# Substitutions in a nanobody against a MerR family regulator

Our starting design is a nanobody, modelled with all three CDR loops and part of its framework against a largely helical, hydrophobic surface. That surface belongs to our target, a MerR family transcriptional regulator from Nonomuraea muscovyensis, possibly just one domain of it. Every structure and effect here is predicted, and none comes from a measurement.

Target sequence: MEQVADQLGTATEIARALHGLCANLTPAMIRGYAHRGHMVNRGHDKTGRPLYRVGDVLDLLIEKIAG

Starting nanobody: QVQLQESGGGLEQPGGSLRLSCATSGVISSFPLLGWYRQAPGKQRELVATFISGVGIHYADFVEGRFTISRDNAKNTVYLQMNGLRPEDTAVYYCHAYDNGGPYGPPENYWGQGTQVTVSS

Co-folded model of the target and the binder:
């Protein structure tokens, strides 16, 4: 049984999927979190773009929103 | 203004079950986040489970499949089914709703008063 949190996406795909939660979330912010070590790259798509775990992004956002 | 009221807490044995309820005064399908947090004495409040509008359900890692969040939109009520209870689940459980505001309103977090869950050792 897969949860939404275990899905992978590029920074652009995740920013779009989470727009309803956080309209100000940009792909650059997601890539920045990974660059600073707050979350890890989970592989690459077939064009070489990094993939991130949706749950890792959600954890960071929810902490910012609700503490 | 959104009002949240929890119920269903109590004392349980390890391995037992409880079902928490949260009645809301708002339309629950409109909240970007709607779910449950908990706070044990001397600890920071932590997420347990939440609906995320347009995305689905997110559980904290410590839940380990033991808890299930659900909702009844007709009753404007969100639930937490808690199975396999452990002493470390002892905490006050808070219902939480997040409204990211309309074009002209600020974002708001709404919290219930909490319901105590105690799991004996």
């Amino acid at each position: 049984m897969e949860q939404v949190a275990d899905q992978l996406g590029t920074a652009t795909e995740i920013a779009r999927a989470l727009h309803g939660l956080c309209a100000n979330l940009t792909p650059a912010m997601i890539r920045g979190y990974a660059h600073r070590g707050h979350m890890v790259n989970r592989g690459h798509d077939k064009t070489g773009r990094p993939l991130y775990r949706v749950g890792d992004v959600l954890d960071l956002l929810i902490e910012k929103i609700a503490g | 203004q959104v009002q949240l009221q929890e119920s269903g807490g109590g004392l349980e044995q390890p391995g037992g079950s409880l079902r928490l309820s949260c009645a809301t005064s708002g339309v629950i399908s409109s909240f970007p986040l709607l779910g449950w947090y908990r706070q044990a004495p001397g600890k920071q409040r932590e997420l347990v489970a939440t609906f995320i509008s347009g995305v689905g359900i997110h559980y904290a890692d410590f839940v380990e499949g033991r808890f299930t969040i659900s909702r009844d939109n007709a009753k404007n009520t969100v639930y937490l089914q808690m199975n396999g209870l452990r002493p470390e689940d002892t905490a006050v459980y808070y219902c939480h709703a997040y409204d990211n505001g309309g074009p002209y309103g600020p974002p708001e977090n709404y919290w219930g008063q909490g319901t105590q869950v105690t799991v004996s050792s």

Numbering runs sequentially along each chain and follows no antibody scheme. The binder's Pro32, Leu33, Ile52 and Tyr98 gather around target Leu21. On one side, CDR2 reaches toward target Val4, Leu58 and Asp59. On the other, framework residues Tyr37 and Trp111 rest on target Ala66, while CDR3 makes hydrogen bonds to the target's backbone. We compare each step with the reference, meaning the best design so far.

1. We begin with L33W, in CDR1, and computed binding goes down sharply. The binder's Leu33 sits among target Leu21, Ile62 and Ile65, an aliphatic side chain in aliphatic company. With tryptophan, the nanobody cannot be placed reliably. Presumably the indole is too bulky for that space, and we keep leucine.

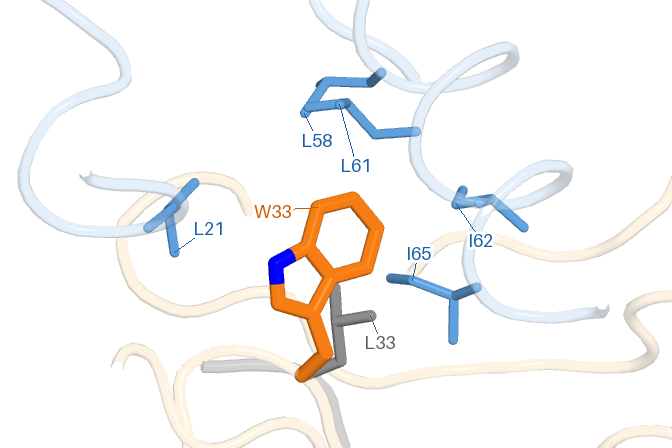
L33W beside target Leu21, Ile62 and Ile65, with the old side chain gray, the new one orange and target residues blue. In every panel, a dashed line is a polar contact in that particular model; some don't hold up in repeat predictions, and the text doesn't count them.

2. With H96F/N109L, in CDR3, predicted binding is much weaker. The binder's His96 only grazes target Ala66, while its Asn109 hydrogen-bonds to the backbone of target Ile65. A leucine side chain cannot make that bond, and phenylalanine may crowd its neighbours. The variant gives no trustworthy structure, so either could be responsible.

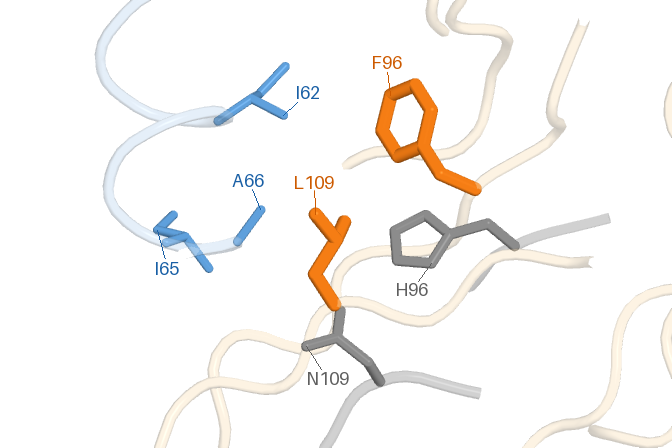
H96F/N109L with target Ile62, Ile65 and Ala66.

3. V55F/Y59E, in CDR2, is inferior by the score. In the reference, binder Val55 lies against target Val4 and Leu18, and binder Tyr59 against target Gln3. The pair enlarges one hydrophobic group and trades a ring for a negative charge, but the resulting placement is too uncertain to read contacts from.

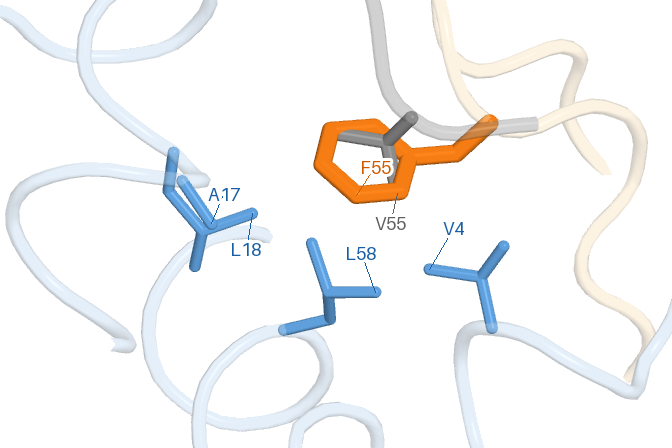
V55F with target Val4, Ala17, Leu18 and Leu58.

4. V55F on its own is predicted to weaken binding. Phenylalanine still meets target Val4 and Leu18 and also reaches Val54, so the contacts do not explain the loss. Notice that touching more of the target need not mean fitting it better.

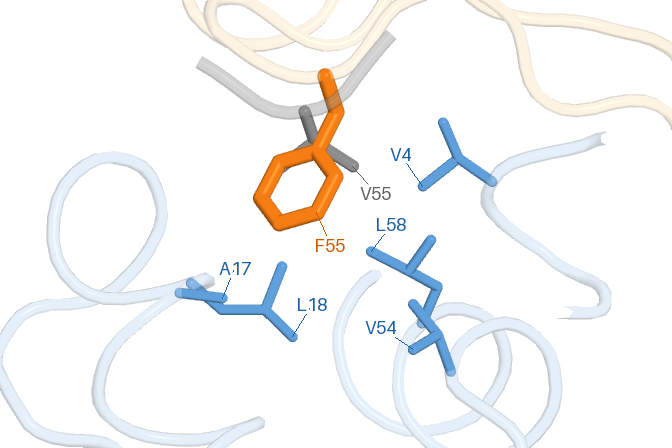
V55F with target Val4, Leu18 and Val54.

5. Next is G56N/N100V, and computed binding goes down steeply. Binder Gly56 brushes target Val4, and binder Asn100 hydrogen-bonds to the backbone of target Gly20. No dependable complex emerges afterward. Valine has no polar side chain for that bond, and replacing glycine may strain CDR2, but we cannot separate the effects.

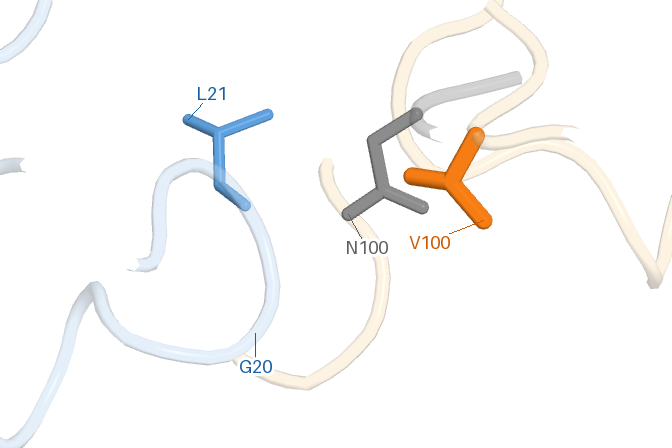
N100V with target Gly20 and Leu21.

6. I52V, in CDR2, is predicted to strengthen binding, and becomes the reference. Isoleucine touches target Leu21 and Leu58, whereas valine, a carbon smaller, keeps only Leu58. Elsewhere, binder Ile57 gains a backbone-to-backbone hydrogen bond with target Glu2, and binder Leu47 leaves target Ile62. Perhaps the smaller side chain lets CDR2 settle against the target's N-terminal stretch.

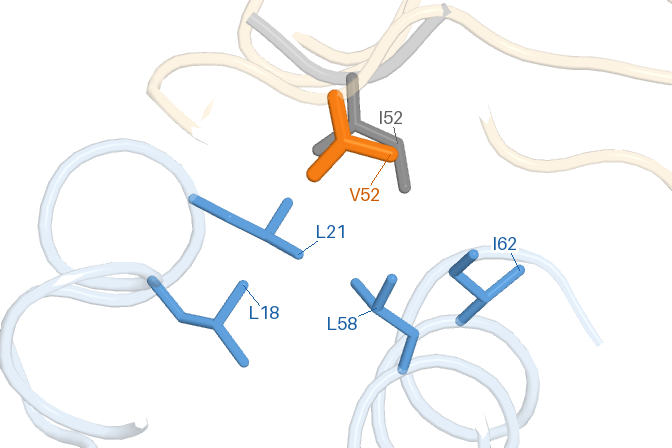
I52V with target Leu18, Leu21, Leu58 and Ile62.

7. V55R/H96L is far inferior by the score. Binder Val55 now nestles against target Val4, Ala17 and Leu18, and binder His96 still skims target Ala66. The variant has no convincing placement. Pushing a charged arginine into a nonpolar patch is a plausible cost, though the leucine may contribute.

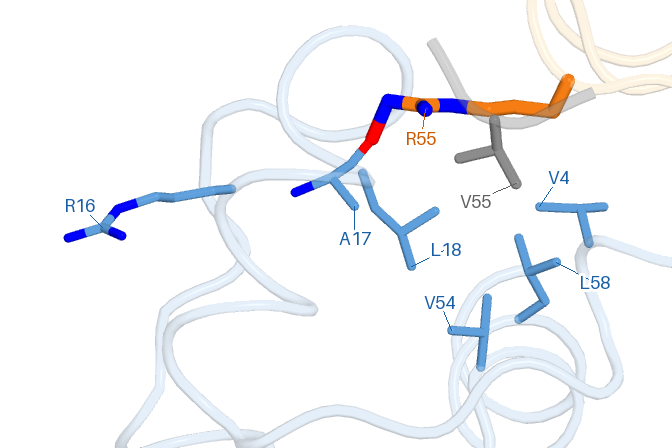
V55R with target Val4, Arg16, Ala17 and Leu18.

8. For V52I/G54N, predicted binding is weaker. The restored isoleucine meets target Leu58, as valine does. Binder Gly54 lightly touches target Ala17, but asparagine finds no lasting partner, and binder Tyr59 slips off target Gln3. Undoing I52V may be enough to explain this.

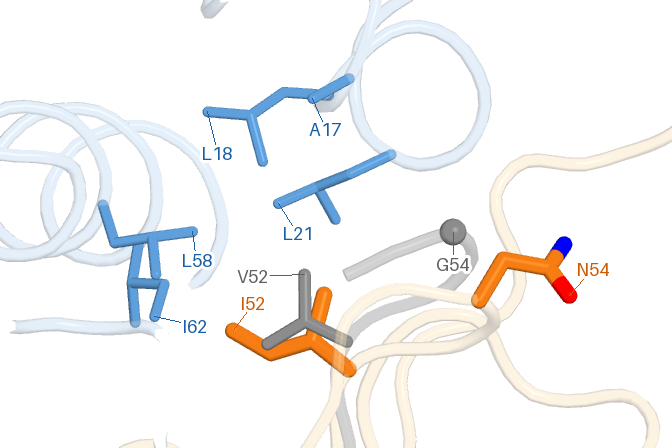
V52I/G54N with target Ala17, Leu21 and Leu58.

9. V55A/H58T is predicted to weaken binding greatly. Binder His58 lies along target Ala5, Gly55 and Leu58 and hydrogen-bonds to Asp59, while threonine hardly reaches Leu58 and Asp59. Alanine likewise keeps only a faint hold on target Val4 and Leu18, and the backbone bond to target Glu2 disappears. Both replacements seem too short to span the gap.

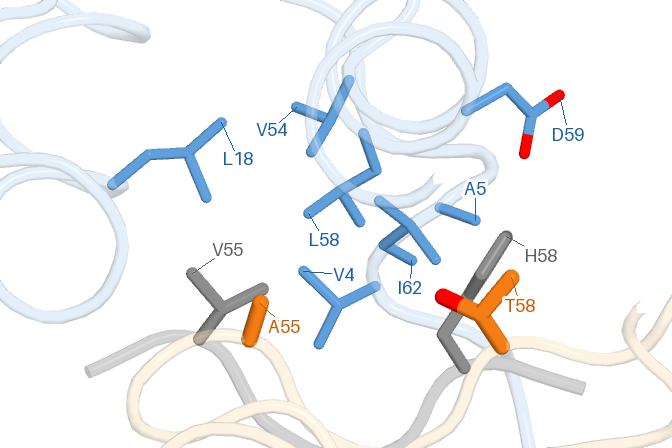
V55A/H58T with target Val4, Ala5, Leu18, Leu58 and Asp59.

10. With N109A, computed binding goes down. The hydrogen bond to the backbone of target Ile65 is gone, and alanine makes no consistent contact. Binder Leu47 returns to target Ile62 without making up the difference. Because this substitution stands alone, it suggests that the asparagine's amide is useful.

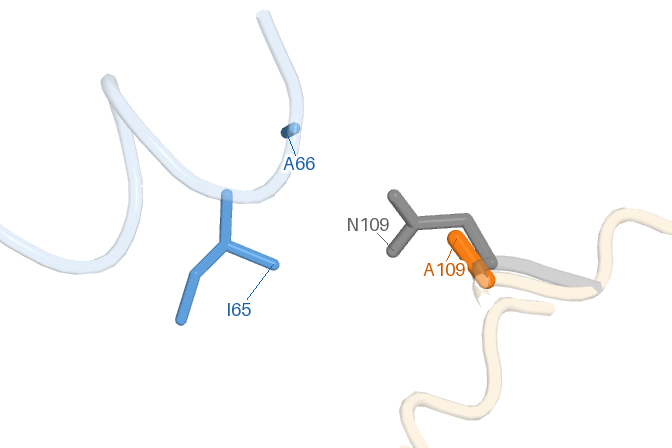
N109A with target Ile65 and Ala66.

11. V52I/S53K comes out inferior by the score. Isoleucine regains target Leu21, while the backbone bond from binder Ile57 to target Glu2 is lost, reversing what we see in step 6. Binder Ser53 just reaches target Ala17, and lysine engages nothing steadily. Again the reversion could account for the result, leaving the lysine's role unknown.

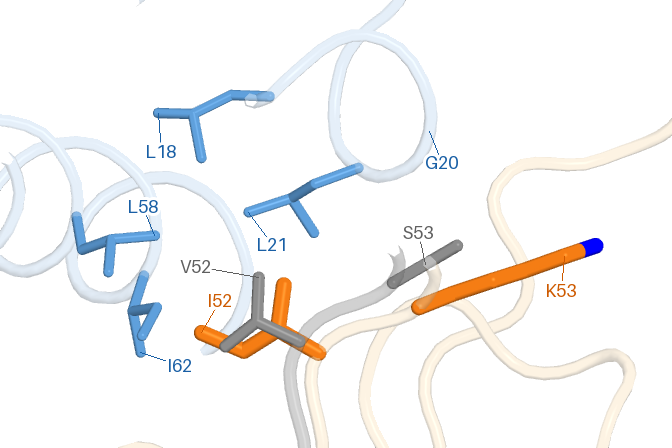
V52I/S53K with target Gly20, Leu21 and Leu58.

12. For S53T/H58Y, predicted binding is stronger, and both join I52V in the reference. Threonine, like serine, only grazes target Ala17. Tyrosine preserves histidine's contacts, including the bond to target Asp59, then extends to target Ile62 and hydrogen-bonds to the backbone of target Gly55. The backbone of binder Tyr59 also gains a bond to target Gln3. A larger ring with a polar tip seems suited to this mixed surface, although neither substitution is tested alone.

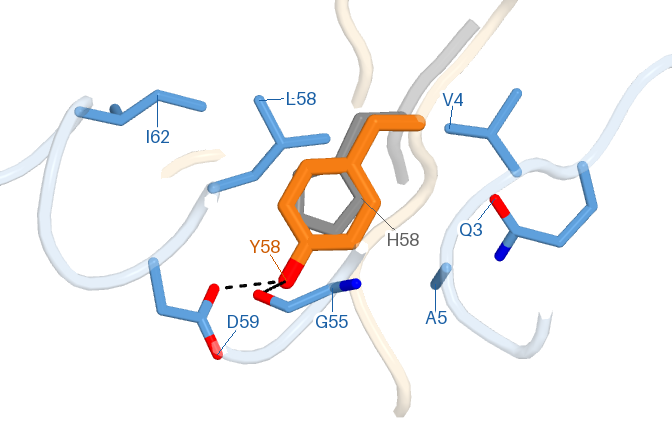
H58Y with target Ala5, Gly55, Leu58, Asp59 and Ile62.

13. With I57P/P106I, computed binding goes up, and we carry both forward. Binder Ile57 pairs its backbone with those of target Glu2 and Val4; proline, which has no amide hydrogen, merely brushes Gln3. Binder Val55 shifts from target Ala17 and Leu18 to Leu58, and binder Asp61 loses a salt bridge to target Arg53. Position 106, in CDR3, has no stable target contact before or after. These contacts do not explain the gain. Proline might stiffen CDR2 in a useful shape, or CDR3 might benefit indirectly.

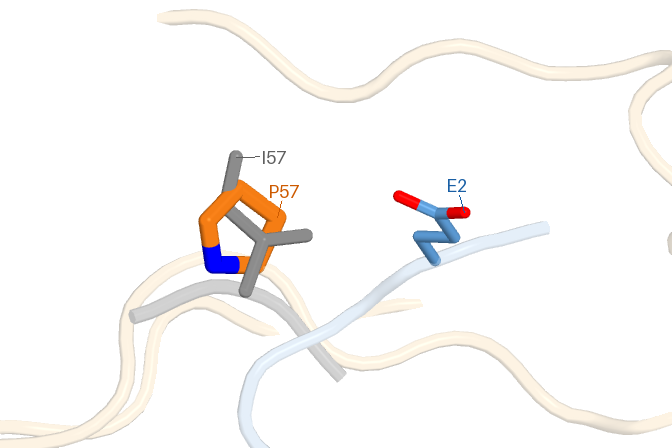
I57P with target Glu2.

14. L33Y/Y98F makes predicted binding far weaker. In the reference, both binder residues press on target Leu21 and Ile65, with Leu33 also meeting target Ile62. The variant's position on the target is unresolved. The echo of L33W suggests that an aromatic ring overfills position 33, though the hydroxyl lost at 98 may matter too.

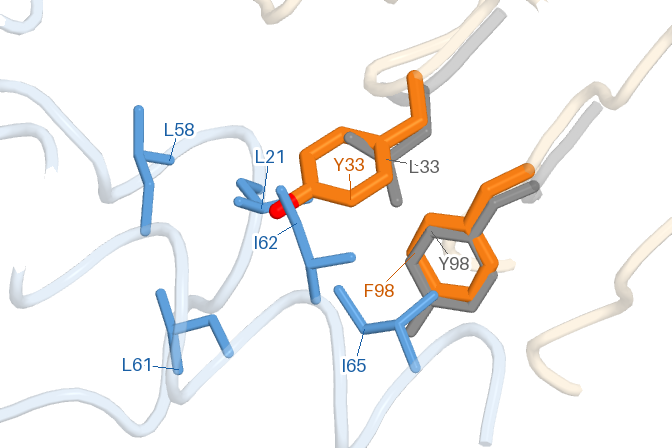
L33Y/Y98F with target Leu21, Ile62 and Ile65.

15. P57W/Y98F is inferior to the reference by the score. Tryptophan, for all its size, only skims target Gln3 as proline does, and phenylalanine retains target Leu21 and Ile65. The contacts offer no explanation, and either substitution could carry the cost.

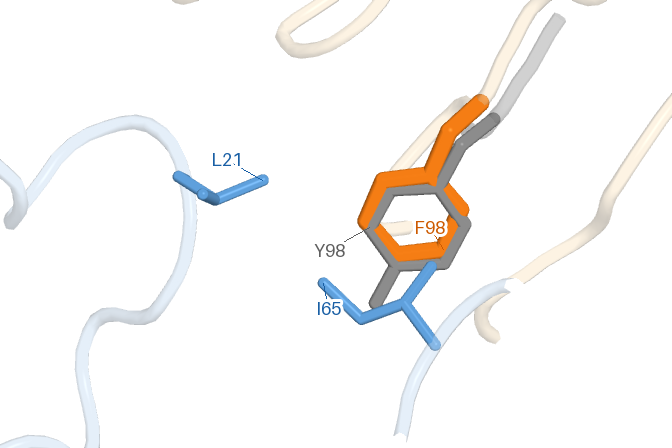
Y98F with target Leu21 and Ile65.

16. Y59W leaves computed binding essentially unchanged, so tyrosine stays. The hydrogen bond to target Gln3 survives, as we might expect of one made by the binder's backbone. Tryptophan adds packing against target Met1 and Gln3, and binder Tyr58 also reaches Gln3. Perhaps covering this end of the chain is worth little.

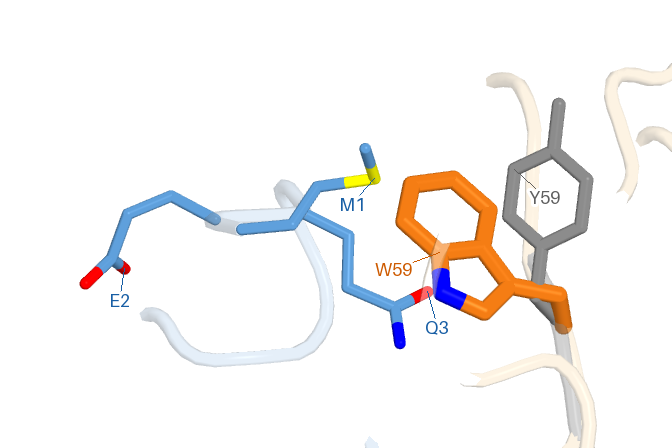
Y59W with target Met1, Glu2 and Gln3.

17. P57L is predicted to weaken binding. Where proline hardly meets the target, leucine touches Met1 and restores the backbone bonds to Glu2 and Val4. Binder Val55 moves from target Leu58 back to Leu18. Here proline is preferred over leucine with nothing else changed, which suggests that loop shape outweighs those bonds.

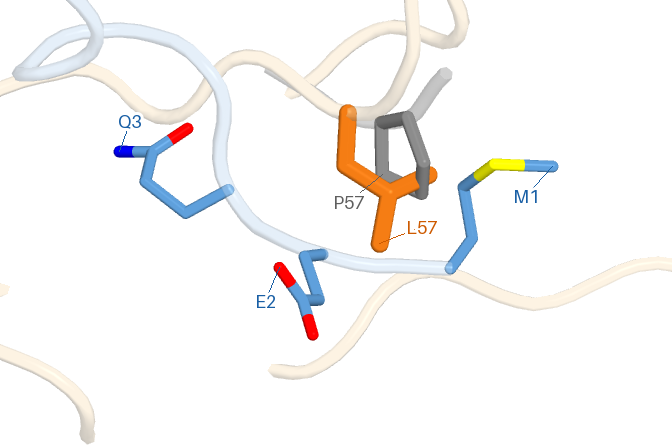
P57L with target Met1, Glu2 and Gln3.

The best design overall is the one from step 13, carrying I52V/S53T/I57P/H58Y/P106I. Its predicted binding is much stronger than the starting design's, and its interface is modelled with confidence.

Final nanobody: QVQLQESGGGLEQPGGSLRLSCATSGVISSFPLLGWYRQAPGKQRELVATFVTGVGPYYADFVEGRFTISRDNAKNTVYLQMNGLRPEDTAVYYCHAYDNGGPYGIPENYWGQGTQVTVSS

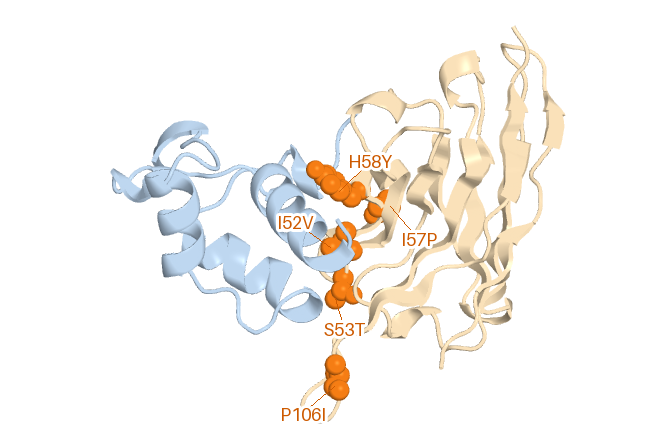
The final complex, with the target pale blue, the binder pale orange and the side chains that differ from the start as orange spheres.

So what does this target want from a binder? The predictions favor closely fitted hydrophobic cover for its Leu21, Leu58, Ile62 and Ile65, supplied by the binder's Pro32, Leu33, Val52, Val55 and Tyr98. At binder position 58 they favor tyrosine, which both packs and hydrogen-bonds, in company with Thr53, which rests on target Gly20 in the final model. They also favor proline at 57, and keeping the asparagines at 100 and 109 that bond to the target's backbone.

They argue against large aromatics at binder position 33, isoleucine at 52, phenylalanine at 55 and removing the amide at 109. Arginine or alanine at 55, threonine at 58, valine at 100, phenylalanine at 98 and hydrophobic replacements at 96 also fare poorly, though each appears only in paired substitutions. Throughout, predicted binding seems to depend more on side chains of a suitable size than on extra contact.